Designing a minibinder for a ZPR1 zinc finger protein

The target, a ZPR1 zinc finger domain-containing protein from Thermoprotei: MVLGITRLKYLGEDLIRCLDCGELSFKIVFYIYEAPLVGEVLIEHGYCTLCEFRRSDVSVINYGKPKTIKIKVKSVDDLKIIVIKSSSSSIEIPELGIEINPGIAAPGYITTVEGILERVLDVIPSDCELRKECLDEVNLIKKAMNGLVEFTLIIKDPLGRSAVIYEEGRNNVVIEEYVESQ

The starting binder, 71 residues long: NPRPGSRSRDPNDPLYIARRAARRYKLTSPELADFFAAVLLALNPDREDDPEVQEVIEELRRYRDELAAAQ

Predicted structure:
């Protein structure tokens, strides 16, 4: 039985200042993996040797210019489209009122369209059930996760490090390159 | 809101992310299953012996084998 981990290559390490404690103690380990359909993927695992701060990133490399990726989600099958969201990208879902902007400590990850909605639900304020507008939003997102609401997932990546993996021949995914000044 | 008796759902925990991937990705090739396993291990280097990590790896391995047999 062959494990795909034999294709995972250690690339190097770096040591920088920790964003949480400020000491020169944040170690970043870099790996590269040649992934099907998307090419080289950079995987970063960062941890502080003095505190418990951790941060991870997943991104494609050598994919060129700034990108906007749009996925029109119309069915439960579209929710399964794979997303490599780099730490530099933002996400917008206008129909659901969702906006996720990169922060200084924002992680990158690999997930699905549904997984992005799930992450939004996981960060809902604890008092949401006491506010009708928030509860209505939660219910709308849950409907979207069940294929009952159509929406557009927009990933904007000024470094072009994000990607999606989907079957050739889909007509509901658009990838556009753009100029930063716009 | 984690379910009673369920594991943590920290959205920034690489294990949580990988478990969701293993159950929900539209994987179309054994190579994609191997890719997700590699990402899981690269993002959890101190947890190679963790039963939760190994459980996800085994789920991906079984799925990979199913895909290979179906072609």

The binder's second helix lies across a largely hydrophobic patch of the target that includes Tyr33, Ile43, Ile82 and Ile110. Its first helix faces the target's acidic Glu114, Glu118 and Asp122. Every structure and binding verdict here comes from computation, not experiment. Each mutant is built on the current lead, the best design so far, and compared with it.

Q: Is changing binder alanine 38 to lysine harmful or helpful?

A: Very harmful, the prediction says. Ala38 rests against target Tyr33, whereas the mutant has no reliably modelled binding position. A long, charged side chain probably cannot fit this close, nonpolar contact.

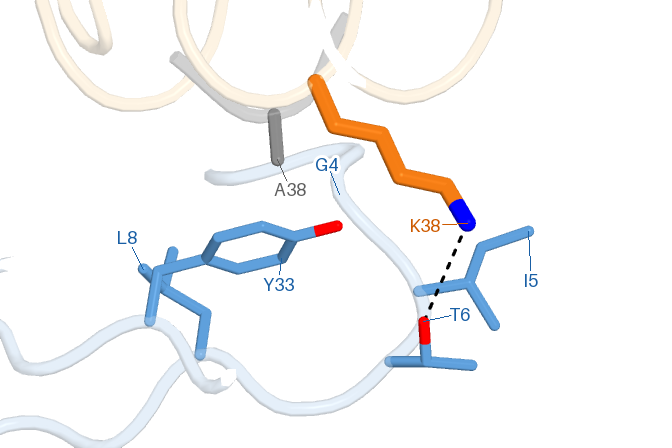
Alanine 38 to lysine near target Leu8 and Tyr33, with the old side chain gray, the new one orange and target residues blue. Only one of the repeated predictions is pictured each time, with dashes for its possible hydrogen bonds; only those that persist from model to model count as bonds in the text.

Q: Should I prioritize arginine 20 to lysine with aspartate 34 to arginine?

A: No, predicted binding falls. In the lead, Arg20 forms salt bridges with target Glu114 and Glu118, and Asp34 touches target Gly4. The mutant's placement is too uncertain to show new contacts, and either mutation could be responsible.

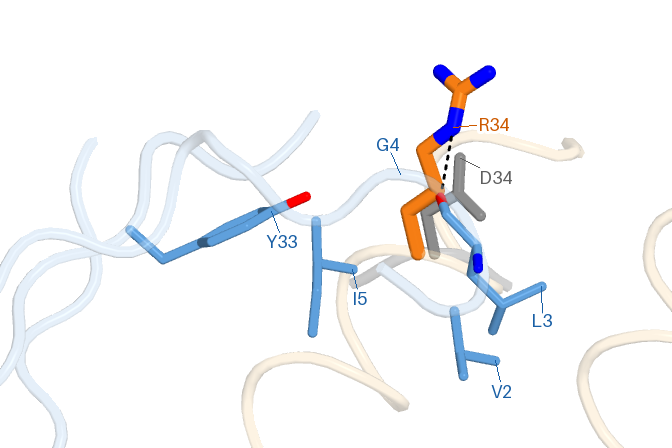
Aspartate 34 to arginine, with target Gly4, Ile5 and Tyr33.

Q: Does leucine 32 to histidine with alanine 42 to leucine make a stronger or weaker binder?

A: Neither; it is predicted to be about on par. His32 keeps leucine's contacts with target Pro36 and Ile165, adding Leu37 and a hydrogen bond to the Pro36 backbone. Leu42 meets target Leu8, Tyr31 and Ile43, as alanine does. But the binder shifts and its Arg24 loses a salt bridge to target Glu114, so gains and losses may cancel.

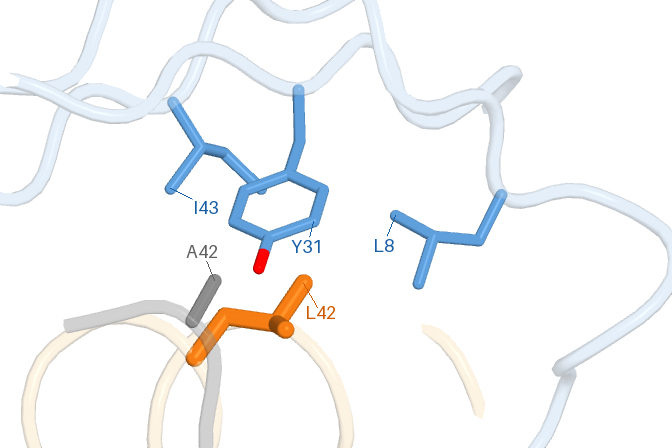
Alanine 42 to leucine, with target Leu8, Tyr31 and Ile43.

Q: Does proline 45 to histidine hurt or help?

A: It helps, according to the model. The proline touches only the target's own His45, while the new histidine also reaches target Val29, Tyr31 and Tyr47. Next door, binder Asp46 gains a hydrogen bond to target His45. The larger, aromatic ring seems to extend the interface. This mutant becomes the current lead.

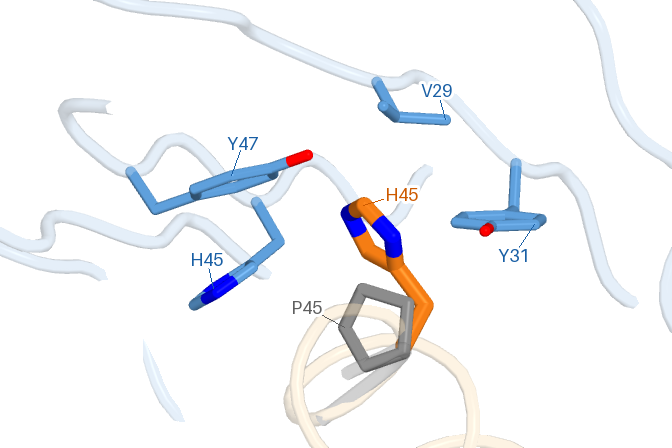
Proline 45 to histidine, with target Val29, Tyr31, His45 and Tyr47.

Q: Is tyrosine 25 to alanine worth prioritizing?

A: Yes, predicted binding rises sharply. Tyr25 touches the target in the starting design but has no consistent contact in the current lead. Alanine settles against target Ile82, and binder Pro14 gains contacts with target Ser56 and Pro107. Removing the bulky ring may let the binder seat better. This mutant takes over as lead.

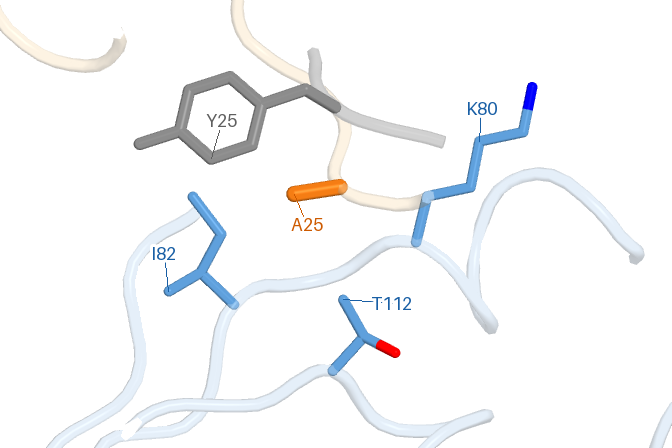
Tyrosine 25 to alanine, with target Lys80, Ile82 and Thr112.

Q: With proline 4 to isoleucine and asparagine 44 to glycine, is the binder stronger or weaker?

A: Stronger, in the prediction. Neither position holds a lasting contact with the target before or after, so local contacts do not explain the gain. Elsewhere, binder Asp34 trades target Gly4 for a hydrogen bond to Tyr33. Both mutations carry forward in the new lead, their separate contributions unknown.

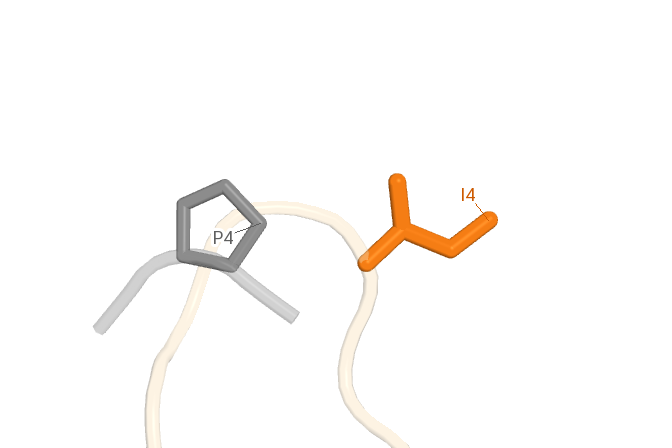
Proline 4 to isoleucine, with the old binder overlaid on the new pose and no target residue near enough to draw.

Q: Is leucine 27 to valine harmful or helpful?

A: Neither, as modelled, so the lead stays. Leu27 only grazes target Ile82, and the shorter valine makes no regular contact. There appears to be little to lose here.

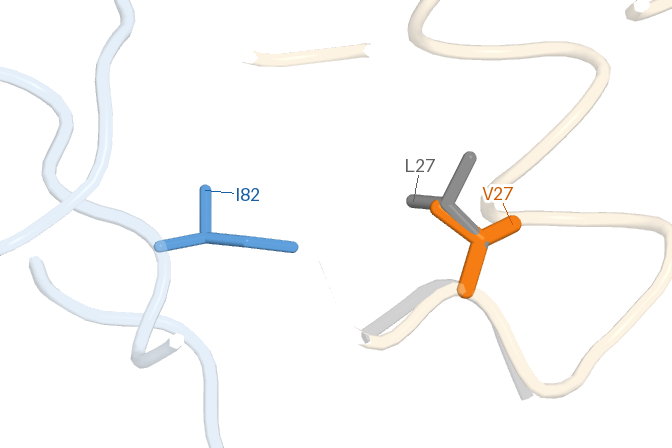
Leucine 27 to valine, with target Ile82.

Q: Should leucine 32 to isoleucine with phenylalanine 36 to glutamate be a priority?

A: No, predicted binding drops steeply. In the lead, Leu32 covers target Ile82 and Ile165, and Phe36 covers Ile82 and Ile110. The mutant finds no dependable binding position. Putting a charge among isoleucines is the likelier cause, although neither mutation is tested alone.

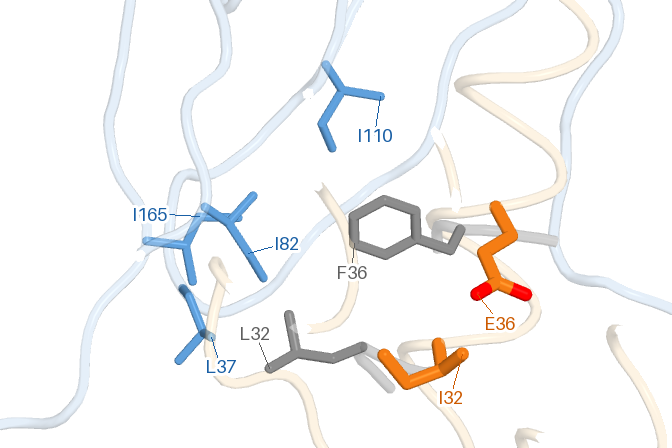
Leucine 32 to isoleucine and phenylalanine 36 to glutamate, overlaid on the lead's pose, with target Leu37, Ile82, Ile110 and Ile165.

Q: Is the arginine 20 to methionine mutant a stronger or weaker binder than the current lead?

A: Weaker, by computation. Methionine cannot form arginine's salt bridges with target Glu114 and Glu118, and lies against Thr111 and Thr112 instead. The binder shifts, and although its Arg9 now pairs with target Glu118 and Asp122, that apparently does not compensate.

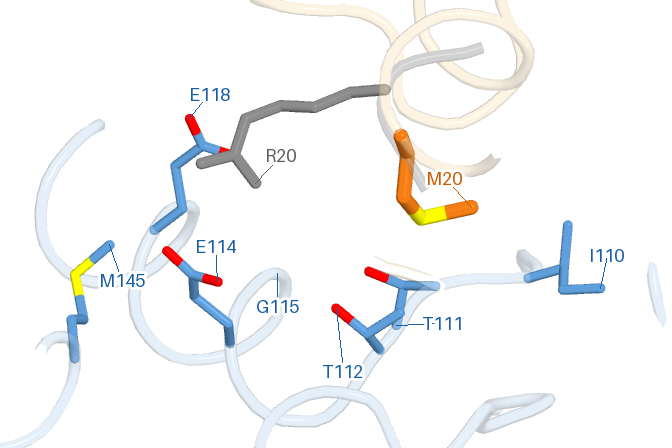
Arginine 20 to methionine, with target Thr111, Thr112, Glu114 and Glu118.

Q: Is alanine 25 to serine with phenylalanine 35 to tyrosine harmful or helpful?

A: Harmful, the model suggests. Serine still touches target Ile82. Tyr35 keeps phenylalanine's packing against target Tyr33, Val41, Ile110 and Ile165, but loses Ile84 and the backbone hydrogen bond to Tyr33. Each mutation adds a hydroxyl to nonpolar surroundings, so either could be costly.

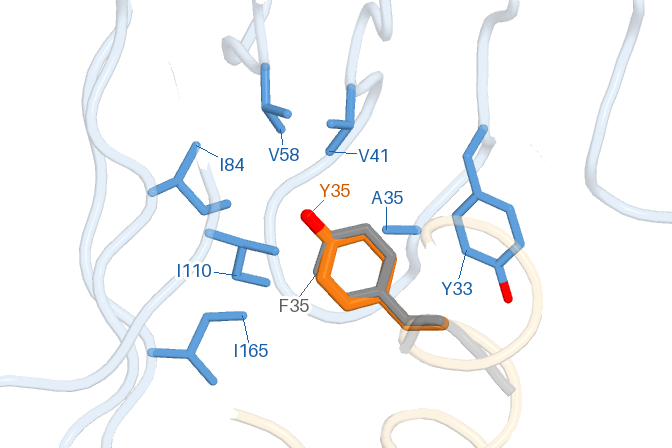
Phenylalanine 35 to tyrosine, with target Tyr33, Val41, Ile84, Ile110 and Ile165.

Q: Should I put glutamate 31 to aspartate high on my list?

A: There is no particular reason to; predicted binding is about unchanged. Both residues touch target Pro36, and aspartate adds a salt bridge to target Arg7. Binder His45 meanwhile loses its hydrogen bond to target Tyr31, perhaps offsetting the gain. The lead keeps glutamate.

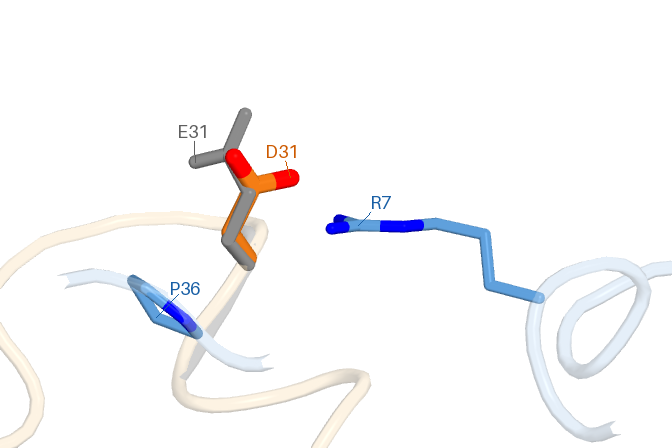
Glutamate 31 to aspartate, with target Arg7 and Pro36.

Q: Does arginine 20 to isoleucine strengthen or weaken binding?

A: It is expected to weaken it. Isoleucine touches only target Thr111, the salt bridges to Glu114 and Glu118 disappear, and the binder shifts. Together with methionine, this points to a need for positive charge. The earlier lysine mutant hints that arginine's reach or shape matters too, but its accompanying mutation leaves that open.

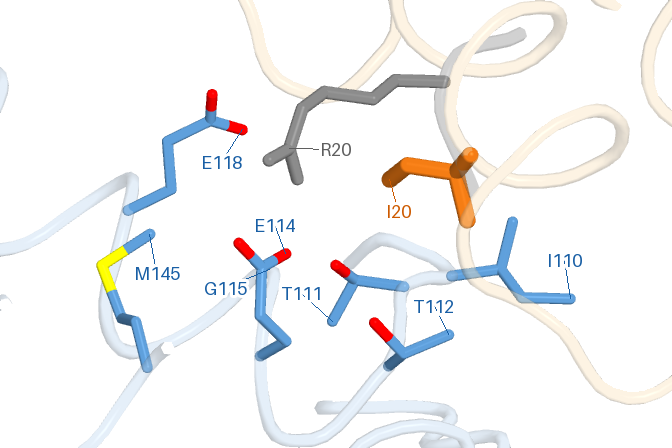
Arginine 20 to isoleucine, with target Thr111, Glu114 and Glu118.

Q: Would proline 11 to tryptophan with proline 14 to leucine do harm or good?

A: Harm, in the model. Position 11 swaps target Asp122 for Arg119, while Leu14 keeps proline's contacts with target Ser56, Pro107 and Tyr109 and adds Asp57. However, binder Ile17 loses target Thr111, and binder Asp34 loses target Tyr33. The rigid prolines may help position the first helix, though their roles cannot be separated here.

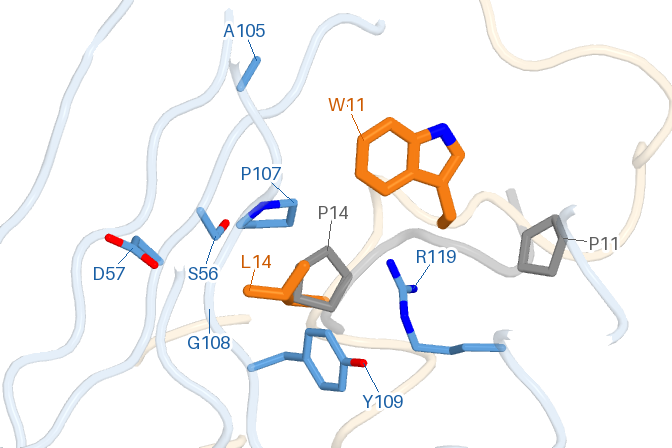
Proline 11 to tryptophan and proline 14 to leucine, with target Ser56, Pro107, Tyr109 and Arg119.

Q: Does arginine 24 to tyrosine deserve priority?

A: Not especially; computed binding stays about level. Arginine's salt bridge to target Glu114 gives way to packing against Leu79, Lys80, Thr112 and Glu114, plus a backbone hydrogen bond with Lys80. The trade seems even, and the lead keeps arginine.

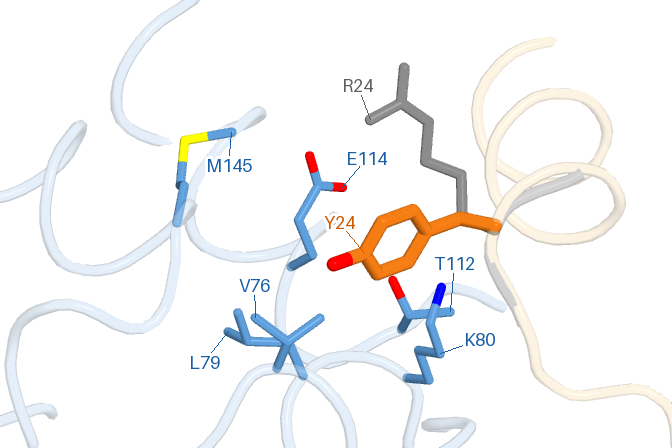
Arginine 24 to tyrosine, with target Leu79, Lys80, Thr112 and Glu114.

Q: Is the leucine 43 to tyrosine mutant stronger or weaker than the current lead?

A: Weaker, as predicted by the model. Tyrosine keeps leucine's contact with target Ile43 and backbone hydrogen bond to target His45, and also reaches Ser56 and the Asp57 backbone. But binder Pro14 loses target Pro107 and Tyr109, and binder Asn12 loses its hydrogen bond to target Arg119. The larger ring may be unseating the first helix.

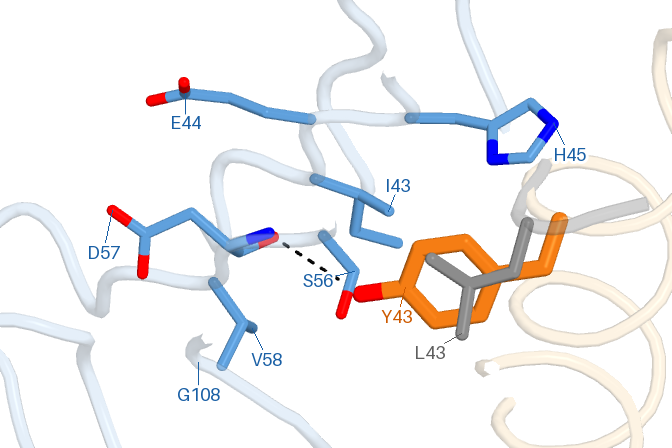
Leucine 43 to tyrosine, with target Ile43, His45, Ser56 and Asp57.

The best design overall combines proline 4 to isoleucine, tyrosine 25 to alanine, asparagine 44 to glycine and proline 45 to histidine. It has a confidently modelled interface and is predicted to bind far better than the starting design.

Its sequence: NPRIGSRSRDPNDPLYIARRAARRAKLTSPELADFFAAVLLALGHDREDDPEVQEVIEELRRYRDELAAAQ

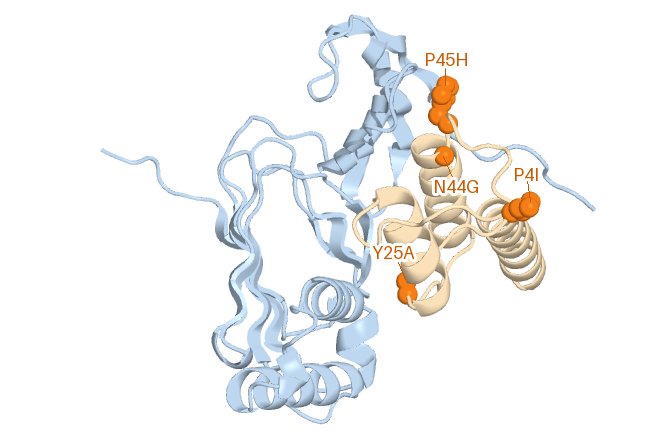
The whole final complex, with the target pale blue, the binder pale orange and side chains that differ from the start as orange spheres.

For this target, the predictions favor a hydrophobic face on the binder's second helix: Leu32, Phe35, Phe36, Val39 and Leu43 over the target's isoleucine-rich patch. They favor small alanines at binder positions 25 and 38, histidine at 45 beside target Tyr31 and Tyr47, and Arg20 paired with target Glu114 and Glu118. Positions 24, 27 and 31 tolerate the substitutions tried.

The predictions argue against charge at 38, nonpolar replacements for Arg20 and tyrosine at 43. Less certainly, since the mutations come in pairs, they discourage charge at 36, hydroxyls at 25 and 35, and replacing Pro11 and Pro14. Extra local contacts appear worthwhile only when the rest of the binder stays well seated.